# Mutating a nanobody against a Paenibacillus LuxR-family regulator

The target is a LuxR-family regulatory protein from an unclassified Paenibacillus.

Target sequence: MLPLISDSLGLTERENEVISGILRGFSNKEMAQALFASPYTVQDHLKSIFLKTGLNSRRELIWQLHIKYSLNS

Starting nanobody (numbered sequentially, like the target): QVQLQESGGGLVQPGGSLRLSCAASGFSISLLRMGWFRQAPGKEREFVAASPTRALGPNYADSVKGRFTISTDNAKNTVYLQMNSLNSGDTAVYYCAARPLLFANMRNPSLIDYWGQGTQVTVSS

In silico complex, binder last:
Amino acid sequence: MLPLISDSLGLTERENEVISGILRGFSNKEMAQALFASPYTVQDHLKSIFLKTGLNSRRELIWQLHIKYSLNS
Amino acid sequence: QVQLQESGGGLVQPGGSLRLSCAASGFSISLLRMGWFRQAPGKEREFVAASPTRALGPNYADSVKGRFTISTDNAKNTVYLQMNSLNSGDTAVYYCAARPLLFANMRNPSLIDYWGQGTQVTVSS
């Protein structure tokens, strides 16, 4: 189970759902389908996520898990 | 694997200055929120400062505001703590700290993912 994202970043519930989808390997199309939203809406959420987190890309979001967990071994 | 190595500690007179450095390896500090904590003998480790990010400004403990400045050099993958107007209450082991940016709370030491080994700062009277 993924850890809770800190709400000190001001992320909305929808933004957290998009982050969870990215971390589970979903494409933007798959997220749009799962969220009953357009691909444009998913992209707008990603833009807002990047502004709030200071991250620049989907890859950098995925790296957050690698930094958090892959280093406990 | 993030590894953090502090340097720059030492003995300083009251009113003096020191600059601490923390070199990070494993990941770019652009993916991390970096910070400093300190621990005096017999006391709990306490928050000192958190680095700015592209989204957040720097954050300081009240006891160091106006005297300490945190900064980063992404090219050297290093975070700094400039400590001015030092007093005896600043004597402590100073620890570099890091979290992934997505996990932004830097104030609670139990949530910190990576710690350096510490560098001693002693302000003599």

All structures and binding effects here are computed, and would need confirming by experiment.

## 1. F27->V, L31->G, P100->I

In CDR1, F27 touches target I67, while L31 lies against target E60, W63 and I67 and hydrogen-bonds to Q64 through its backbone. P100 in CDR3 meets target Q64, I67 and K68.

By the model's reckoning, this mutant binds far more weakly than the baseline, the starting design. No reliable pose emerges. Shrinking both CDR1 side chains probably uncovers hydrophobic target surface.

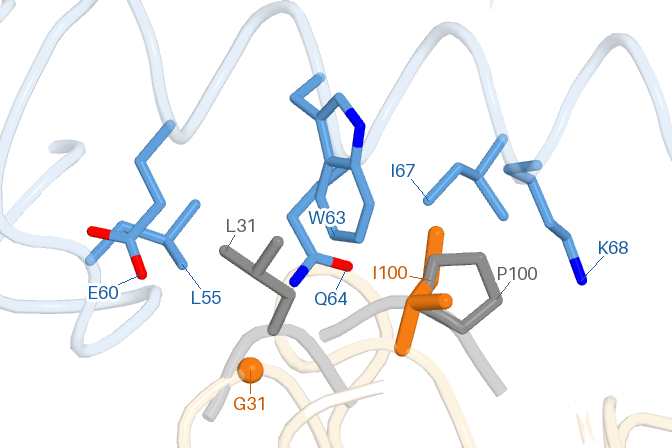
P100->I and L31->G near target W63, Q64 and I67, with old side chains gray, new ones orange and target residues blue. In every panel, a dashed line is a polar contact in that particular model; only those that persist from model to model count as bonds in the text.

## 2. F27->I, L32->V, L56->I

F27 and L32 both rest on target I67, and L56 in CDR2 grazes target L9.

For predicted binding, these mutations are detrimental. Each new residue keeps its predecessor's partner, so the contacts do not explain the loss.

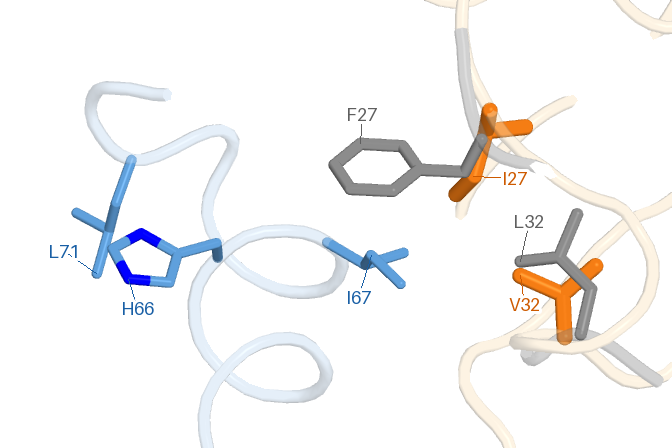
F27->I and L32->V near target H66, I67 and L71.

## 3. L56->V, L102->F, Y114->G

L56 is peripheral. In CDR3, L102 nestles among target I5, I19, L61 and Q64, and Y114 covers target I67 and L71, hydrogen-bonding to the I67 backbone.

The mutant is expected to bind much less tightly, and its placement is uncertain. Phenylalanine may fit the leucine site poorly, while glycine removes the tyrosine ring altogether.

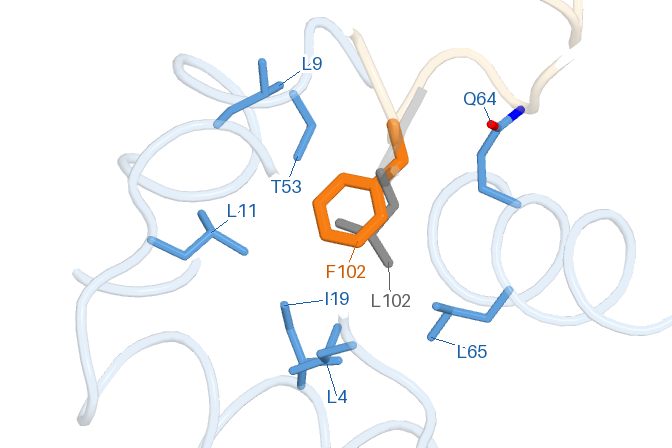
L102->F near target L9, I19 and Q64.

## 4. L56->Q, Y114->L

L56 only brushes target L9, whereas Y114 gives target I67 both a nonpolar contact and a hydrogen bond.

This mutant may well bind less avidly. The model cannot place it securely. Leucine lacks tyrosine's hydroxyl and flat ring, which could matter, though Q56 may contribute.

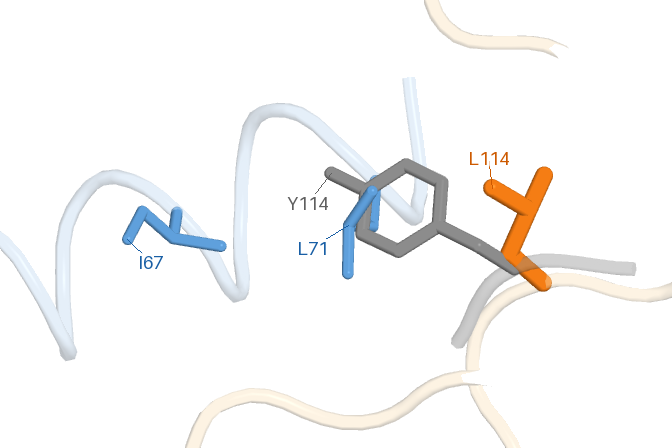
Y114->L near target I67 and L71.

## 5. S28->P, L31->S

S28 in CDR1 has no lasting contact, while L31 lies on the target helix bearing E60, W63 and I67.

Set against the baseline, predicted binding is far inferior. No dependable pose is found. Serine is probably too small and polar to cover that helix face.

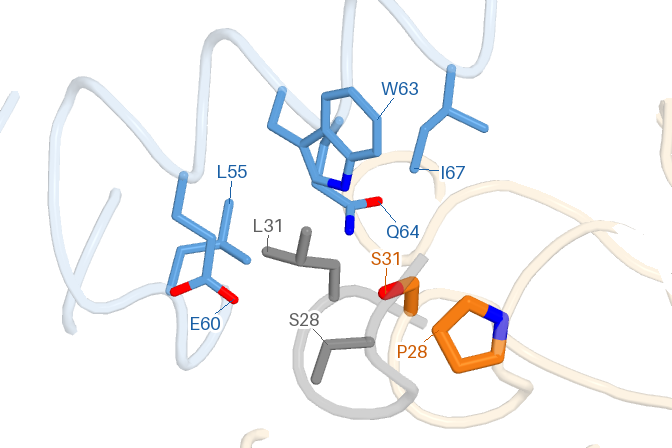
L31->S and S28->P near target E60, W63 and I67.

## 6. L31->I, Y114->L

L31 and Y114 reach target I67 from different loops.

The computed outcome is a large loss of binding, with the pose unresolved. Both replacements are hydrophobic, which suggests that shape or the tyrosine's hydrogen bond matters too.

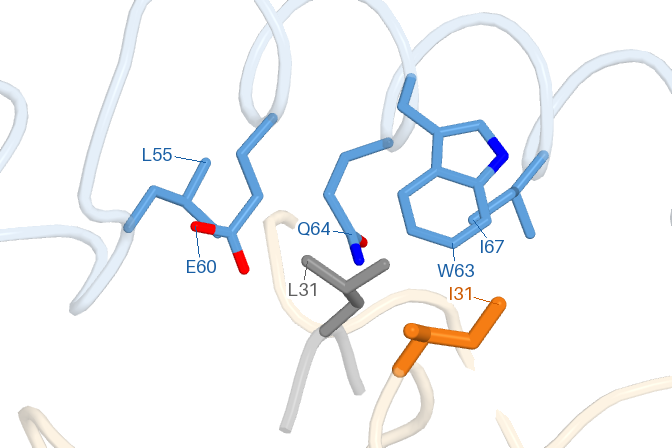
L31->I near target W63, Q64 and I67.

## 7. L31->S, A55->G

L31 contacts target E60, W63 and I67, and A55 in CDR2 skims target L51 through G54.

The model rates this mutant a much weaker binder and gives it no settled position. Serine at 31 has now accompanied a large loss with different partners, making it the likelier cause.

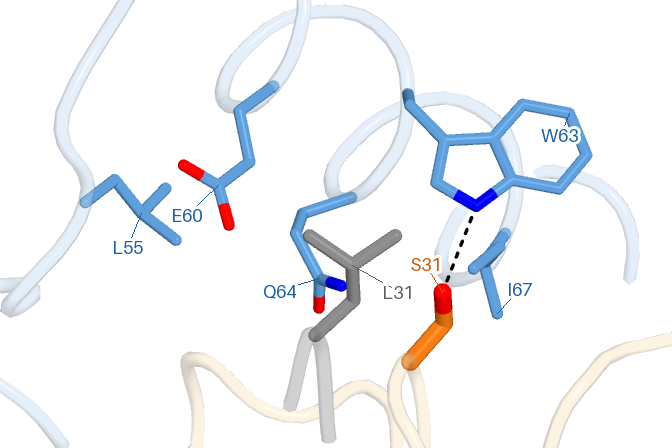
L31->S near target L55, E60 and W63.

## 8. I29->V, L31->Y, A104->T

I29 in CDR1 makes no steady contact, L31 sits against target E60, W63 and I67, and A104 in CDR3 touches target L9.

These mutations are predicted to be strongly detrimental. The binding geometry is unclear. Tyrosine's hydroxyl may be awkward to bury here, but its effect is not isolated.

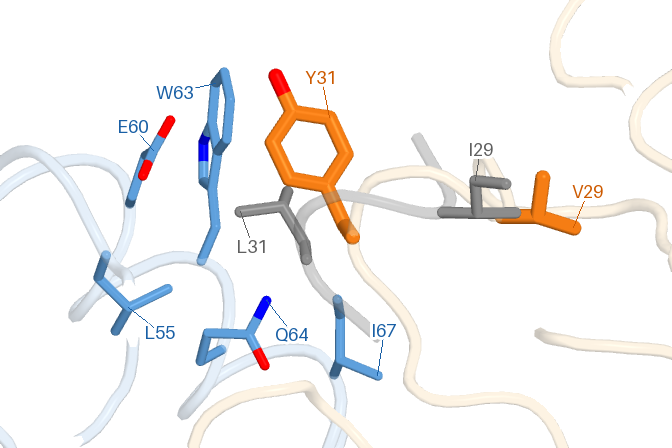
L31->Y and I29->V near target E60, W63 and I67.

## 9. L31->W, G57->P, R99->G

L31 covers target E60, W63 and I67. G57 in CDR2 has no regular partner, and R99 in CDR3 sits near the like charge of target K68.

The mutant is expected to bind more tightly and becomes the baseline. W31 keeps leucine's contacts and adds target L55, while P57 and G99 make no steady contact. Binder F103 gains target L23, Q64 and L65, although L32, P100 and L101 each lose a partner.

The broad indole plausibly covers more hydrophobic surface, glycine removes a charge repulsion, and proline may stiffen CDR2. Their shares cannot be separated.

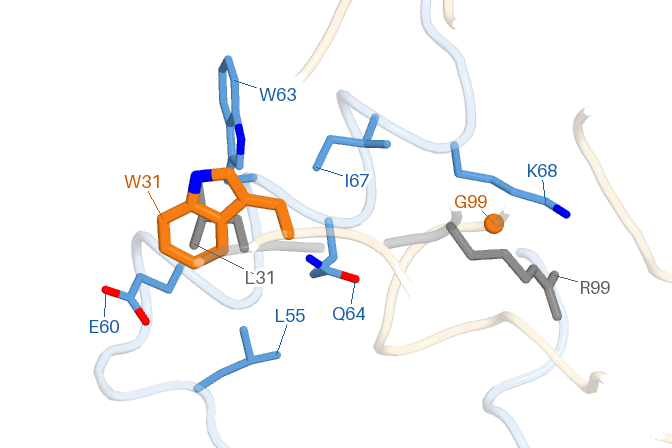
L31->W and R99->G near target L55, W63 and K68.

## 10. F27->D, L102->I, A104->T

In the new baseline, F27 touches target W63, I67 and S70. L102 contacts target I5, I19 and L61, with backbone hydrogen bonds to S6 and Q64. The A104 backbone also bonds to target S6.

This mutant may well bind far less avidly, and no convincing pose appears. Aspartate brings charge to a largely nonpolar patch, and isoleucine's branching may distort the fit at 102.

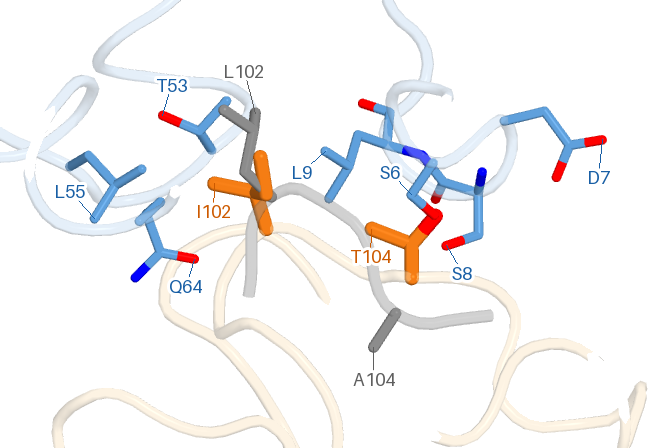
L102->I and A104->T, overlaid on the baseline pose, near target S6, L9 and Q64.

## 11. L56->K, L102->Y, F103->L

L56 grazes target S8 and L9, and L102 sits against target I5, I19 and L61. F103 spans target P3, I5, L23, Q64, L65 and K68.

Modelled binding is far inferior to the baseline's, with no trustworthy placement. Tyrosine may crowd the 102 site, while leucine probably underfills the space at 103.

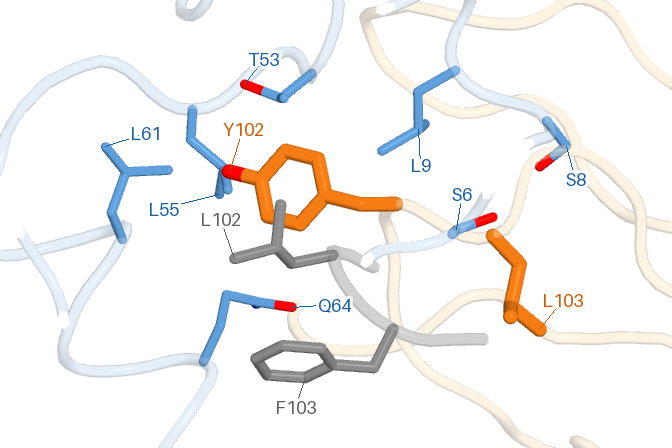
L102->Y and F103->L, overlaid on the baseline pose, near target L9, L61 and Q64.

## 12. F27->E, L102->F, N105->D

F27 lies on target W63, I67 and S70, L102 occupies its hydrophobic site, and N105 in CDR3 hydrogen-bonds to target D7.

The predicted outcome is a steep loss of binding. The pose is undetermined, but D105 could repel target D7, and E27 puts charge beside nonpolar residues.

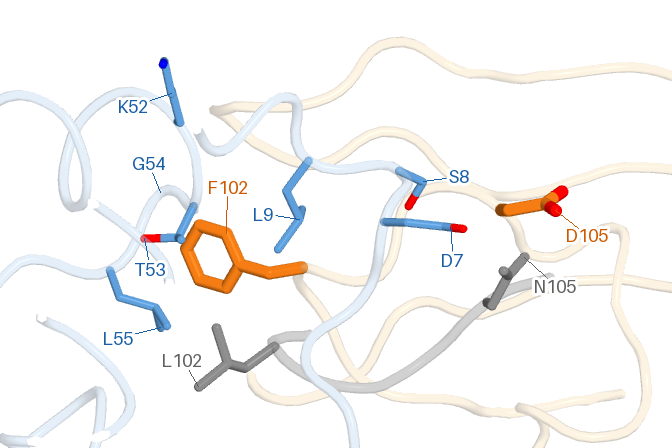
L102->F and N105->D, overlaid on the baseline pose, near target D7, S8 and L9.

## 13. P100->Q, A104->G, D113->R

P100 touches target I67 and K68, A104 bonds to target S6, and D113 in CDR3 forms a salt bridge with target K68.

By the model's reckoning, this is a much weaker binder, without a clear pose. Arginine would turn the salt bridge into repulsion, and the other mutations may loosen CDR3.

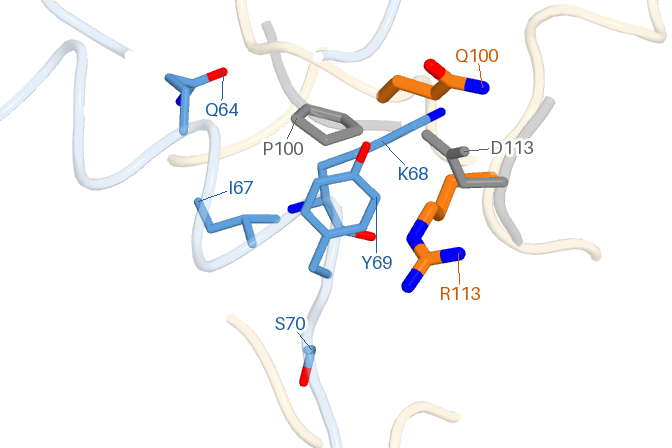
P100->Q and D113->R, overlaid on the baseline pose, near target I67 and K68.

## 14. F27->P, S28->P

F27 contacts target W63, I67 and S70, while S28 has no steady partner.

For predicted binding, the pair is beneficial, and both enter the baseline. P27 touches only target I67, and P28 stays clear. Binder L32 regains target I67, and binder R33 and T53 form hydrogen bonds to target S8. Binder A55 loses target T53, and L102 loses target I5.

Adjacent prolines may hold CDR1 in a favorable shape, outweighing the lost ring.

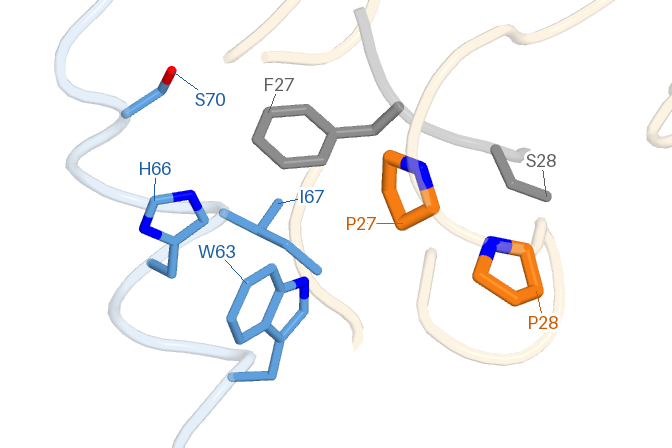
F27->P and S28->P near target W63, I67 and S70.

## 15. I29->V, A104->T, L111->N

I29 and CDR3's L111 have no lasting contacts. A104 bonds to target S6 through its backbone.

The mutant is expected to bind more tightly, so all three mutations carry forward. V29 stays off the target, T104 keeps the bond, and N111 brushes target K68, while binder R54 loses its packing against target G54. These small shifts hardly explain the gain. V29 and T104 appeared in earlier losses, which probably owed more to their companion mutations.

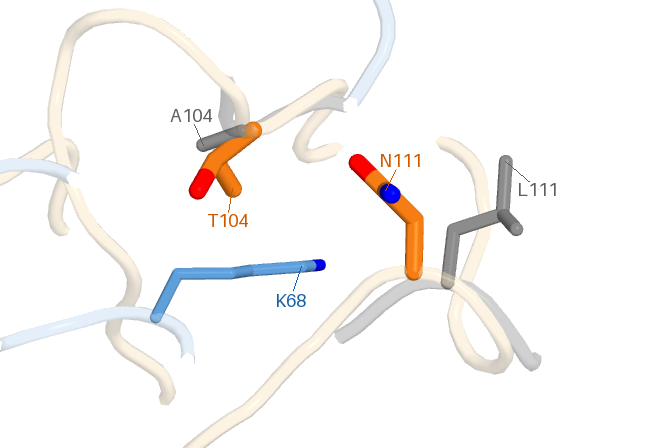
A104->T and L111->N near target K68.

## 16. A55->S, L102->N, Y114->I

A55 now touches target L9, and L102 meets target I19, L55 and Q64. Y114 still covers target I67 and L71.

This mutant may well bind much less avidly, and it cannot be placed reliably. Asparagine would put a polar amide among hydrophobic residues, and isoleucine cannot supply tyrosine's side-chain hydrogen bonding.

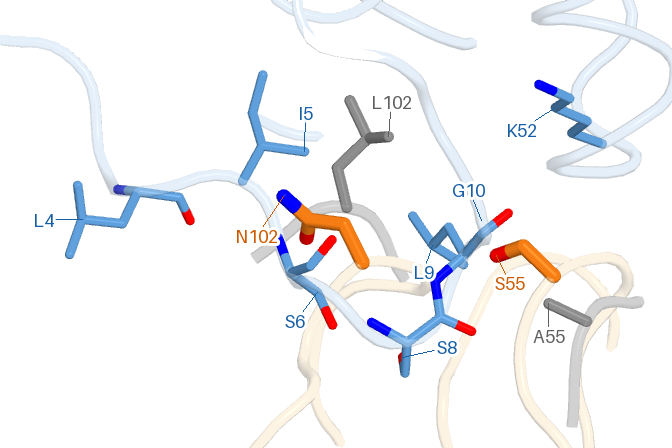
L102->N and A55->S, overlaid on the baseline pose, near target I5, S6 and L9.

## 17. L56->N, L102->T, F103->W

L56 rests on target S8, L102 on target I19, L55 and Q64, and F103 in the patch around target L23 and L65.

Against the baseline, computed binding is far inferior. The pose is again doubtful. Threonine is probably too short and polar for 102, and tryptophan may overfill 103.

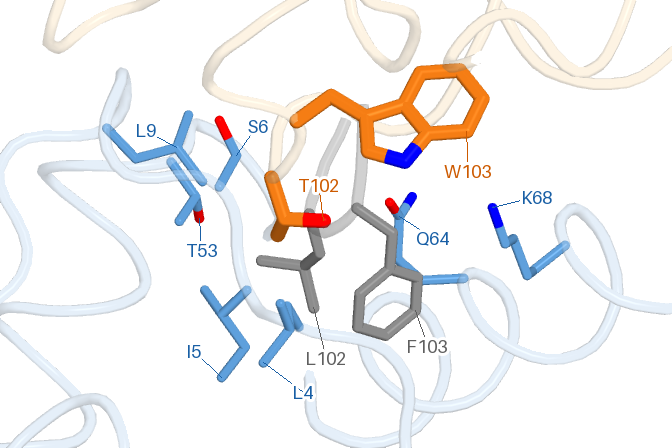
L102->T and F103->W, overlaid on the baseline pose, near target I5, Q64 and K68.

## 18. W31->F, R54->W

W31 covers target L55, E60, W63 and I67. R54 in CDR2 hydrogen-bonds to the target L51 backbone and leans on K52.

The modelled outcome is a large loss of binding. F31 keeps the same partners, but W54 gives up the hydrogen bond and lies on target T53 and G54. Binder T53 loses its bond to target S8, A55 loses target L9, and L102 trades target L55 for I5. A disturbed CDR2 seems likely, though the smaller ring at 31 may also cost something.

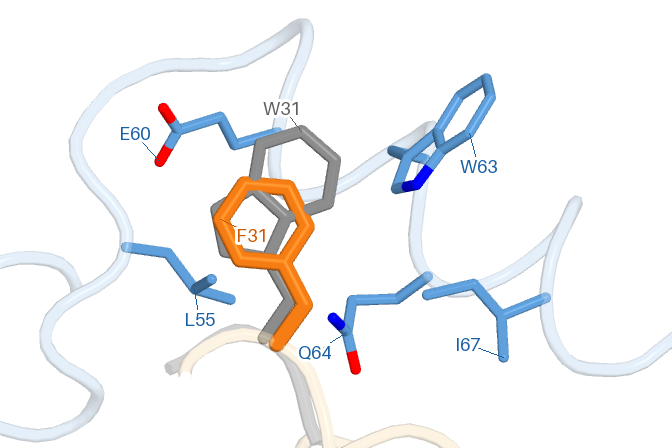
W31->F near target L55, E60, W63 and I67.

## 19. P27->F, W31->D, T104->P

P27 touches target I67, W31 spans target L55, E60, W63 and I67, and the T104 backbone bonds to target S6.

The model judges this mutant a far weaker binder. F27 reaches target W63, I67 and L71. D31 hydrogen-bonds to target W63 but loses the indole's packing and sits near negatively charged E60. P104, lacking a backbone NH, touches target L9 and no longer bonds to S6.

Binder R54 gains a salt bridge to target E60, but binder R33 and T53 lose their bonds to target S8. Repulsion and lost contacts probably outweigh the gains.

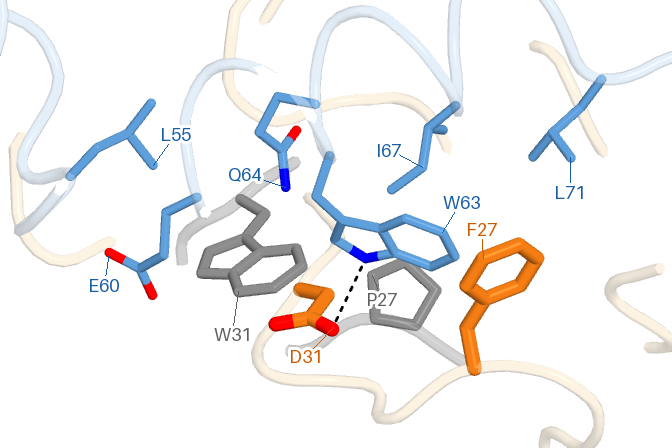
W31->D and P27->F near target E60, W63, I67 and L71.

## What the predictions favor

The best design is mutant 15, predicted to bind far better than the start, with a confidently modelled interface. It carries F27->P, S28->P, I29->V, L31->W, G57->P, R99->G, A104->T and L111->N.

Final sequence: QVQLQESGGGLVQPGGSLRLSCAASGPPVSWLRMGWFRQAPGKEREFVAASPTRALPPNYADSVKGRFTISTDNAKNTVYLQMNSLNSGDTAVYYCAAGPLLFTNMRNPSNIDYWGQGTQVTVSS

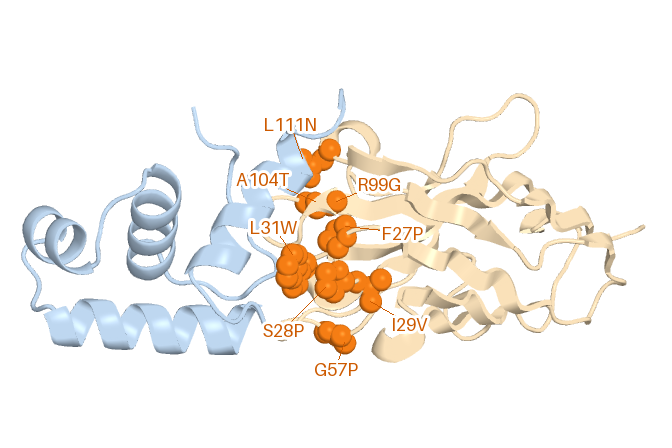
The final complex, with the target pale blue, the binder pale orange and side chains that differ from the start as orange spheres.

The predictions favor hydrophobic cover along the target helix from E60 to K68. Binder W31 supplies a broad ring, supported by P27, L32 and P100, while Y114 adds a ring and a hydrogen bond at target I67. In CDR3, L101, L102 and F103 fill neighboring nonpolar surface. Every mutant that replaced L102, F103 or Y114 fared worse, although always with other mutations present.

Polar contacts appear to secure this core. The backbones of binder 31, 101 and 102 bond to target Q64, and those of 102 and 104 to target S6. Binder R33 and T53 engage target S8, R54 bonds to the target L51 backbone, and D113 pairs with target K68.

The models favor prolines at binder 27 and 28. They argue against small or acidic residues at 31, acids at 27, resized or polar side chains at 102, proline at 104, and positive charge near target K68.